# Residue replacements in an antibody Fv against the PLC-3 SH2 domain

The starting design was an antibody Fv modelled against the SH2 domain of the Caenorhabditis elegans phospholipase C gamma, PLC-3, with loops from both chains lying across the target's strands and adjoining turns.

Target sequence: WFSATADKEKAEELLSLVPEDGAFLIRTSSTDSSVYVLSLKVDGEFWHYRLKRDGRIFVVNQKVFENLNQIVEFYANREFVRGISLRFPV

Starting design: VH: QVQLVQSGAEVKKPGASVKVSCKASGYTSKYDVMHWVRQAPGQGLEWMGYIIPGYGIIKYNEKFRGKATMTSDTSASTAYMELSSLRSDDTAVYYCARYDWREDDQWYWGQGTTVTVSS VL: DIVMTQSPSTLSASVGDRVTITCKASQDVFIYFAWYQQKPGKAPKLLISDISKLQSGVPSRFSGSGSGTEFTLTISSLQPDDFATYFCQQSEFLLLTFGQGTKLEIK

Modelled complex:
């Protein structure tokens, strides 16, 4: 589910290979090492969430996480947005 | 279910300090974030900052840096906000607020603490 | 800094009316957008989170919509209990910004 090299266009290409909502990956920002992007299929569309590290933590949906694995594990079976979870890693 | 109970109303003179408490009940964890928000009489809501007790992280709105000091006692599930060098324009209701991510993905607010600064 | 601007600042309406309140953000706030109701002497009460997610115990006559920088709270048929002040909020990255409020008054 992690790509250090995919940009927005590549992420959407990869997500298009999975027909279901909940297809996702996390990718790096090429311009800011403190920022990651969660790319997700929701309602047949692509959503790109900025995940910013602030010191030792990440903040997602008003929740604090220590690393990206915690985010993925927490949302695997819980709603992330619009009833969609992070179900199908690509 | 989260419940936030704040300390009672305070009347202070200019130049004094005040410490407002906010005790959380229900589920707590090191990942909990406590926000502080004020509302001056007849005014809107102003975010003052947050504290994340489990990580020792505090972020202030720059407007309140030097005025407010946020602390916590994790063993008592209580957050504190101290206001120093009180002026009449510090008169407001001070709220604590927290997002409950465990059950209903909802914001919960304390009942508010009225701080009145008068000569 | 994100600025949240509500309109109108005051709205007069009658029981049974349909009303809308608009909030504009100075930047895209994505889904991190909420509406609150506040009555005098009370803490704010969350009505709607994530733009359109109605909170438990909030009547179905309340709805939220919008995207990007423009968001709307709608009350489909006003009830006496709905006369209050309404605030919008953004919360991206734990940084909270509130609109200035809309006072909904009985006509």
């Amino acid at each position: 589910w992690f790509s250090a090299t995919a940009d927005k266009e590549k992420a959407e290409e990869l997500l298009s290979l999975v027909p279901e909502d909940g297809a996702f990956l996390i990718r790096t920002s090429s311009t800011d090492s403190s920022v990651y992007v969660l790319s997700l299929k929701v309602d047949g569309e692509f959503w790109h969430y900025r995940l910013k590290r602030d010191g030792r933590i990440f903040v997602v949906n008003q929740k604090v996480f220590e690393n990206l694995n915690q985010i993925v594990e927490f949302y695997a079976n819980r709603e992330f947005v619009r009833g969609i979870s992070l179900r199908f890693p690509v | 279910q989260v419940q936030l109970v704040q300390s009672g109303a305070e009347v202070k003179k200019p130049g004094a300090s005040v410490k407002v408490s906010c005790k959380a009940s229900g589920y707590t964890s090191k990942y909990d974030v406590m926000h502080w928000v004020r509302q001056a009489p007849g005014q809107g809501l102003e975010w003052m900052g947050y504290i994340i007790p489990g990580y020792g992280i505090i972020k202030y709105n720059e407007k309140f840096r030097g005025k407010a000091t946020m602390t916590s006692d994790t063993s008592a599930s209580t957050a504190y906000m101290e206001l120093s060098s009180l002026r009449s324009d510090d008169t407001a209701v001070y709220y604590c607020a927290r997002y409950d991510w465990r059950e209903d993905d909802q914001w919960y607010w304390g009942q508010g603490t009225t701080v009145t600064v008068s000569s | 800094d994100i600025v949240m601007t509500q309109s109108p600042s005051t709205l007069s309406a009658s029981v049974g009316d349909r009303v809308t309140i608009t909030c504009k953000a100075s930047q895209d706030v994505f889904i991190y957008f909420a509406w609150y109701q506040q009555k005098p002497g009370k803490a704010p009460k969350l009505l709607i989170s994530d733009i359109s997610k109605l909170q438990s115990g909030v009547p179905s006559r309340f709805s939220g919509s919008g995207s990007g920088t423009e968001f709307t709270l709608t009350i489909s048929s006003l009830q006496p209990d709905d006369f209050a002040t309404y605030f919008c909020q953004q919360s991206e990255f734990l940084l909270l910004t509130f609109g200035q409020g809309t006072k909904l008054e009985i006509k």

Numbering is sequential along each chain, and binder residues are marked heavy or light. At the centre, heavy Y99 and W107 and light S91 and L94 surrounded target Q62. On one side, heavy K30, Y31 and Y55 met target E66, while heavy W101 rested against target K63 and F74. On the other, light F30 lay against target W47 and Y49, and light E92 and F93 engaged target R50.

None of these binders was made or assayed, and all structures and outcomes were computed. Each mutant was built from, and compared with, the best design so far, called the reference.

(1) K to P at heavy position 30 gave no appreciable departure from the reference in predicted affinity. The lysine had formed a salt bridge with target E66, whereas proline made no lasting contact, and heavy Y31 drew away from target V64. The bridge therefore seemed dispensable. The starting design remained the reference.

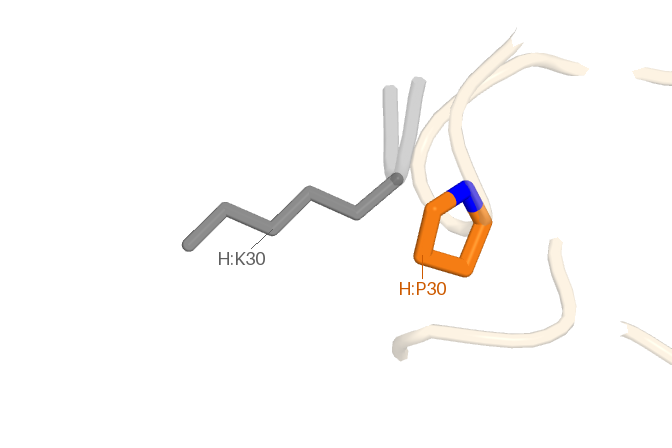
K to P at heavy position 30, old binder overlaid on the new pose, with the old side chain gray, the new one orange and no target residue (otherwise blue) near enough to draw. The close-ups each come from a single predicted structure, whose polar contacts are dashed; the text counts only contacts that most of the models share.

(2) F to Q at light position 30 was predicted to make a better binder. Phenylalanine had leaned on target W47 and Y49. Glutamine lay against target Y49 and R50 and hydrogen-bonded to the R50 backbone, while the backbone of light D28 gained a bond to the same arginine. This strand apparently suited a hydrogen-bonding amide better than an aromatic ring. The mutant became the reference.

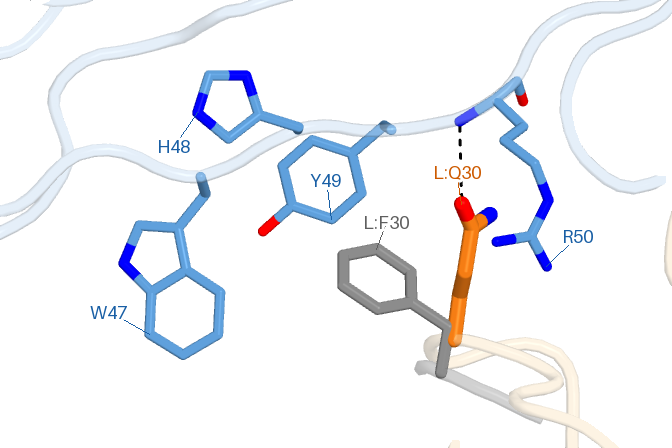
F to Q at light position 30, with target W47, H48, Y49 and R50.

(3) Y to F at heavy position 55 was computed to bind more strongly than the reference. Removing the hydroxyl cost a hydrogen bond to target E66, but the ring stayed against target I57 and E66, and the backbone bond to target R56 survived. Heavy Y31 picked up a hydrogen bond to target E66, possibly compensating, and light D28 gained a salt bridge with target R50. The replacement was kept.

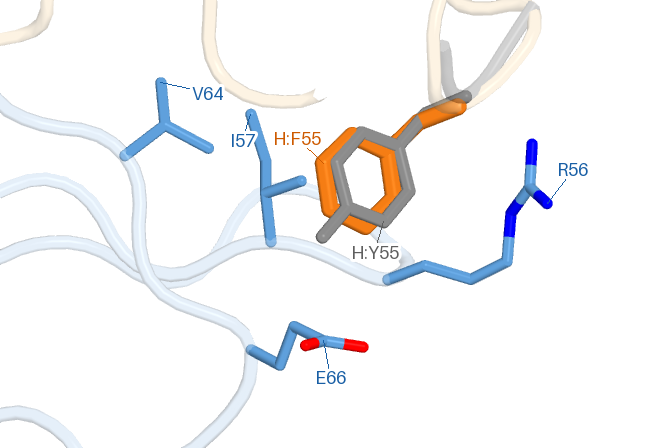
Y to F at heavy position 55, with target R56, I57, V64 and E66.

(4) The mutant with I to T at heavy position 58 and D to P at heavy position 100 gained predicted affinity. Neither original residue had held a stable contact, nor did the threonine, but the proline backbone accepted a hydrogen bond from target K63. Heavy W101 added a bond to the target V64 backbone and contact with target F65, and heavy Y31 reached target Q70. Some contacts with target I57, N61 and V64 lapsed. Proline may have stiffened the loop in a useful shape, although neither replacement was examined alone. Both were carried forward.

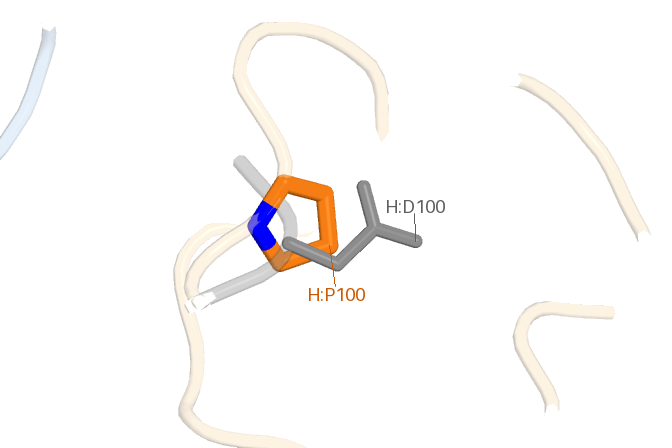
D to P at heavy position 100, with no target residue near enough to draw.

(5) Y to F at heavy position 99 with R to K at heavy position 102 was expected to come out level with the reference if tested. Phenylalanine stayed against target Q62 but lacked the tyrosine's hydrogen bond, and lysine, like arginine, placed a positive charge near target R78. Light Y32 gained a bond to the target N61 backbone. The hydroxyl appeared unnecessary in this combination, and the reference was retained.

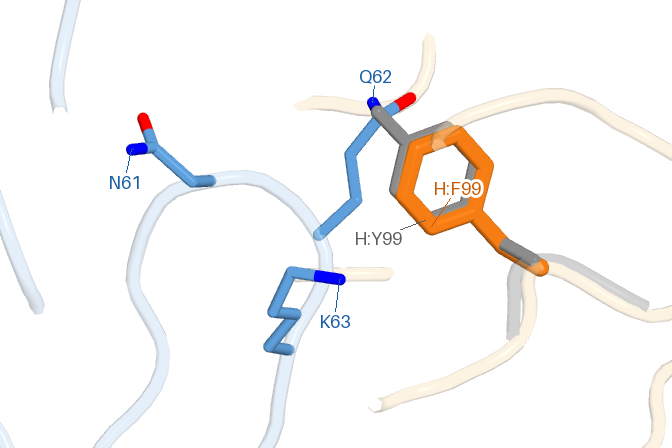
Y to F at heavy position 99, with target N61, Q62 and K63.

(6) With R to Y at heavy position 102, the modelled hold on the target was essentially unchanged. Tyrosine removed the like charge beside target R78 but only grazed that residue and target K63, while light Y32 bonded to the target N61 backbone. Any repulsion between the arginines had presumably cost little. The replacement was not kept.

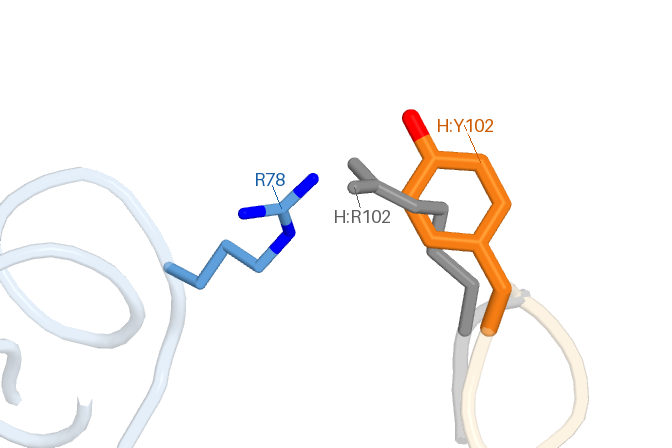
R to Y at heavy position 102, with target R78.

(7) K to N at heavy position 59 with F to V at light position 93 produced a large decline in predicted affinity. Asparagine lost the lysine's salt bridge with target D54. Phenylalanine had covered target R50, L51 and K52, whereas the smaller valine merely brushed target V59. Light D28 also lost its bridge to target R50, and heavy Y99 its bond to target Q62. Lost charge pairing, lost bulk or both could have been responsible, and the pair was discarded.

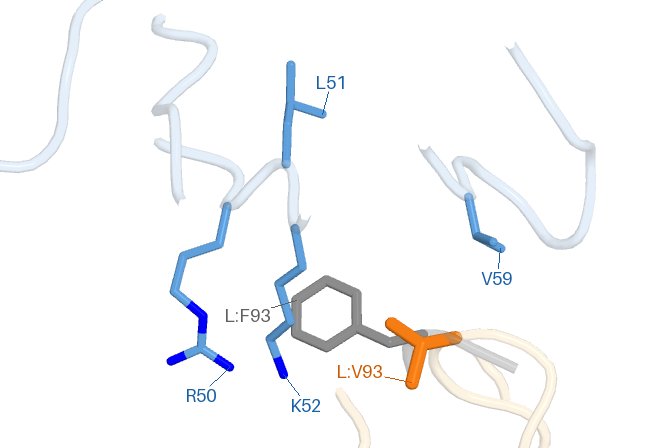
F to V at light position 93, with target R50, L51, K52 and V59.

(8) R to K at heavy position 102, this time alone, was probably a neutral change for binding, according to the prediction. Both side chains held a positive charge close to target R78, and no other contact shifted, consistent with a conservative exchange. The reference stood.

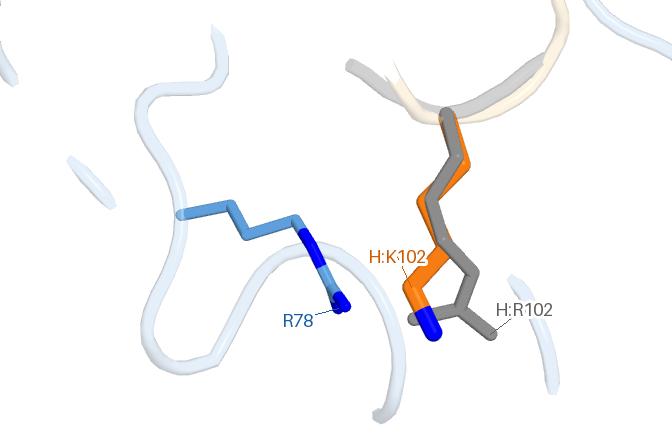
R to K at heavy position 102, with target R78.

(9) I to E at heavy position 57 with W to L at heavy position 101 was computed to bind more weakly than the reference. Glutamate scarcely reached target R56, where isoleucine had rested. Leucine kept the backbone bond to target K63 but lost the indole's contact with target K63, F65 and F74 and its bond to the V64 backbone. Nearby contacts rearranged, and the bridge from light D28 to target R50 disappeared. The missing indole was a plausible but unisolated cause. Neither replacement was kept.

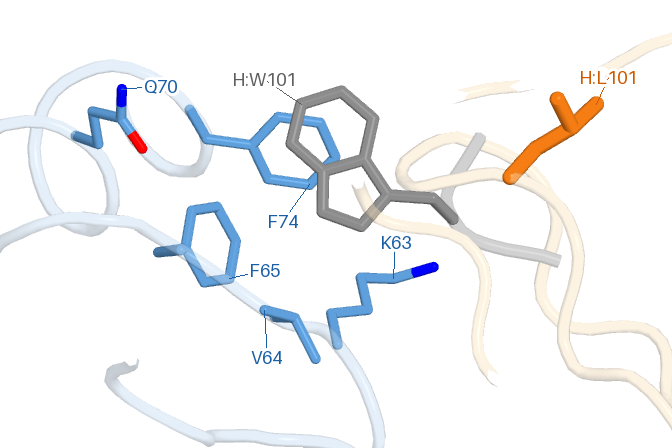
W to L at heavy position 101, with target K63, V64, F65, Q70 and F74.

(10) The mutant with Y to L at heavy position 99 and W to Q at heavy position 101 lost predicted affinity. Leucine touched target Q62 without the tyrosine's hydrogen bond. Glutamine lay against target K63 but reproduced neither the tryptophan's hydrogen bonds nor its reach to target F65 and F74. Heavy P100 also lost its bond to target K63. This again suggested a need for the large ring, though the accompanying replacement may have contributed. The mutant was set aside.

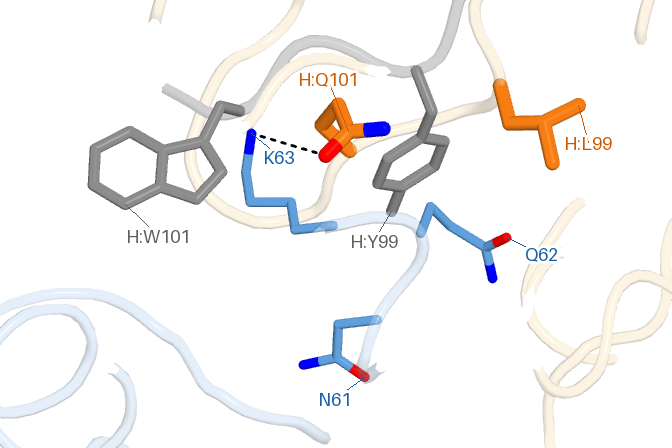
Y to L at heavy position 99 and W to Q at heavy position 101, old binder overlaid on the new pose, with target N61, Q62 and K63.

(11) R to E at heavy position 102 was expected to match the reference if assayed. Glutamate turned the like-charge pairing with target R78 into a salt bridge, and light Y32 bonded to the target N61 backbone. The contacts did not explain the lack of benefit, although the cost of stripping water from charges can offset their attraction. The reference was retained.

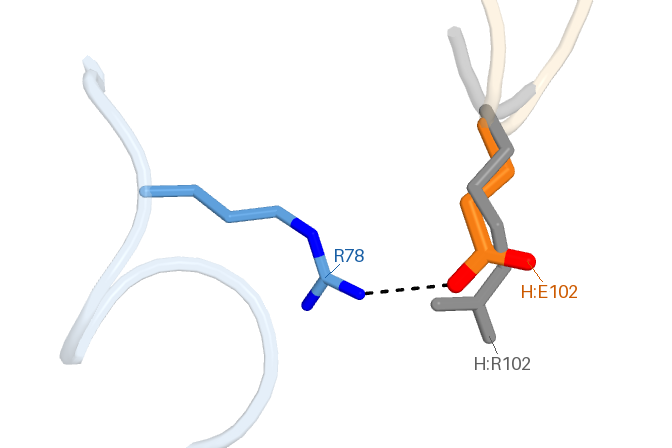
R to E at heavy position 102, with target R78.

(12) With R to D at heavy position 102, the binder's predicted grip stayed about the same. The short aspartate removed the like charge but only skimmed target K63 and R78. Since basic, aromatic and acidic residues had all fared alike, the position appeared to contribute little. Arginine stayed in place.

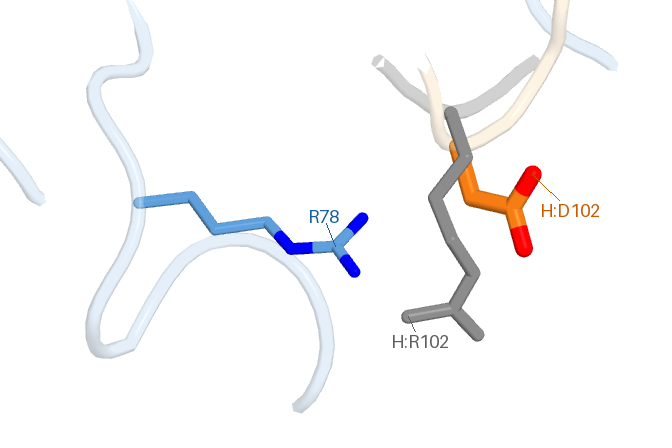
R to D at heavy position 102, with target R78.

(13) D to W at light position 28 with E to V at light position 92 gave a steep decline from the reference in computed affinity. Both acids had formed salt bridges with target R50, whereas tryptophan made only glancing contact with target R82, and valine with target N61. The hydrogen bonds linking light positions 28 and 30 to target R50 also vanished. The arginine seemed to need acidic partners, though their separate shares were unresolved. The pair was discarded.

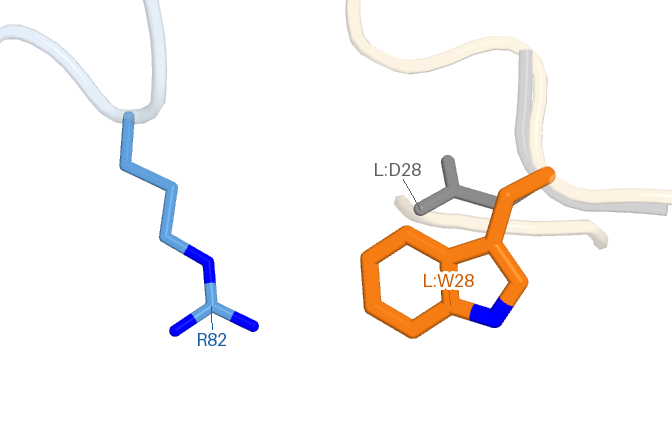
D to W at light position 28, old binder overlaid on the new pose, with target R82.

(14) Q to D at light position 30 was predicted to make a far worse binder. Glutamine had lain along target R50 and bonded to its backbone, while aspartate found no stable partner. Light D28 lost both its hydrogen bond and its bridge to target R50, and new contacts from light E92 and F93 to target K52, R53 and D54 evidently did not compensate. Aspartate is shorter and lacks a side-chain hydrogen-bond donor, which probably unsettled this network. Glutamine was retained.

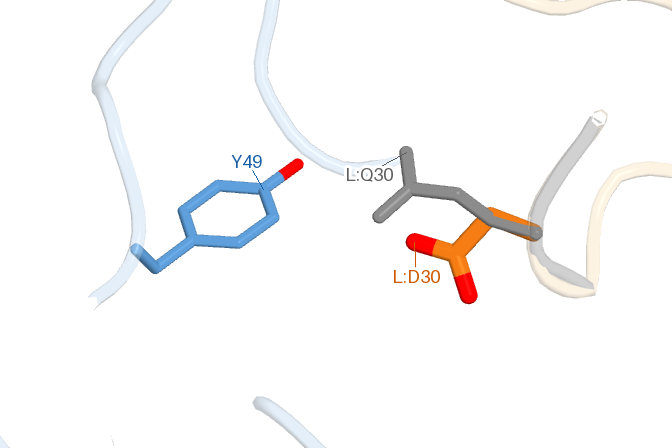
Q to D at light position 30, old binder overlaid on the new pose, with target Y49.

(15) Y to N at heavy position 31 with Q to E at light position 30 was modelled as weaker than the reference. Asparagine kept a hydrogen bond to target Q70 and added one to the V64 backbone, but gave up the tyrosine's hold on target E66. Glutamate left target R50 for a salt bridge with target K52, and light D28 again lost its links to the arginine. Because glutamate matches glutamine in length, this hinted that the amide itself mattered, although the heavy replacement confounded the comparison. Neither was adopted.

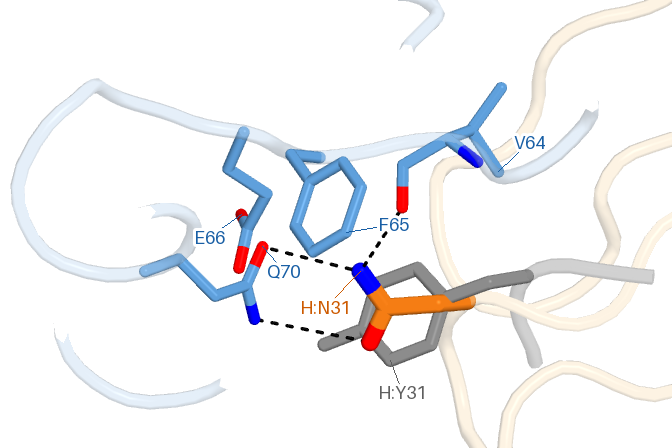
Y to N at heavy position 31, with target V64, F65, E66 and Q70.

(16) The mutant with W to H at heavy position 107 and D to T at light position 50 was predicted to lose affinity. Tryptophan had pressed against and hydrogen-bonded to target Q62, which histidine hardly reached, and threonine lost the aspartate's marginal contact there. The bonds from heavy Y99 to target Q62 and heavy P100 to target K63 also lapsed. Together the replacements probably left target Q62 less well enclosed. The reference stood.

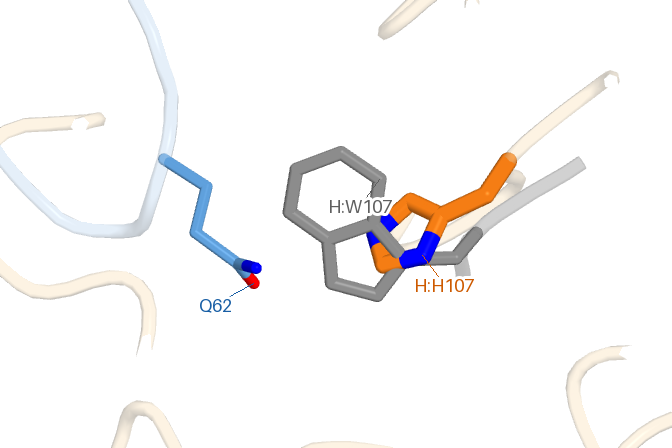
W to H at heavy position 107, with target Q62.

The best design was mutant 4, which carried light Q30 and heavy F55, T58 and P100. It was predicted to bind far better than the starting design, and its interface was modelled with confidence.

Final design: VH: QVQLVQSGAEVKKPGASVKVSCKASGYTSKYDVMHWVRQAPGQGLEWMGYIIPGFGITKYNEKFRGKATMTSDTSASTAYMELSSLRSDDTAVYYCARYPWREDDQWYWGQGTTVTVSS VL: DIVMTQSPSTLSASVGDRVTITCKASQDVQIYFAWYQQKPGKAPKLLISDISKLQSGVPSRFSGSGSGTEFTLTISSLQPDDFATYFCQQSEFLLLTFGQGTKLEIK

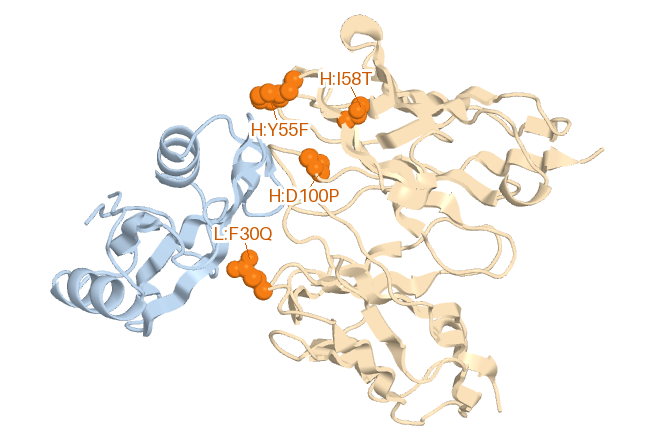
The final complex, with the target pale blue, the binder pale orange and side chains that differ from the start as orange spheres.

Overall, the predictions favored a binder that surrounded target R50 with a neutral amide at light position 30, acids at light positions 28 and 92, and an aromatic ring at light position 93. They also favored tryptophan at heavy position 101, against target K63, F65 and F74, and at heavy position 107, against target Q62. Near target E66, the preferred residues were phenylalanine at heavy position 55 and tyrosine at heavy position 31, with proline at heavy position 100 and lysine at heavy position 59 engaging target K63 and D54, respectively. Only the preferences at light position 30 and heavy position 55 came from single replacements, and the rest were inferred from pairs. Heavy positions 30 and 102 tolerated everything tried, so a salt bridge alone was a poor guide to predicted affinity. The changes to avoid were an acid at light position 30, removal of the acidic partners of target R50, and smaller side chains in place of the large interface aromatics.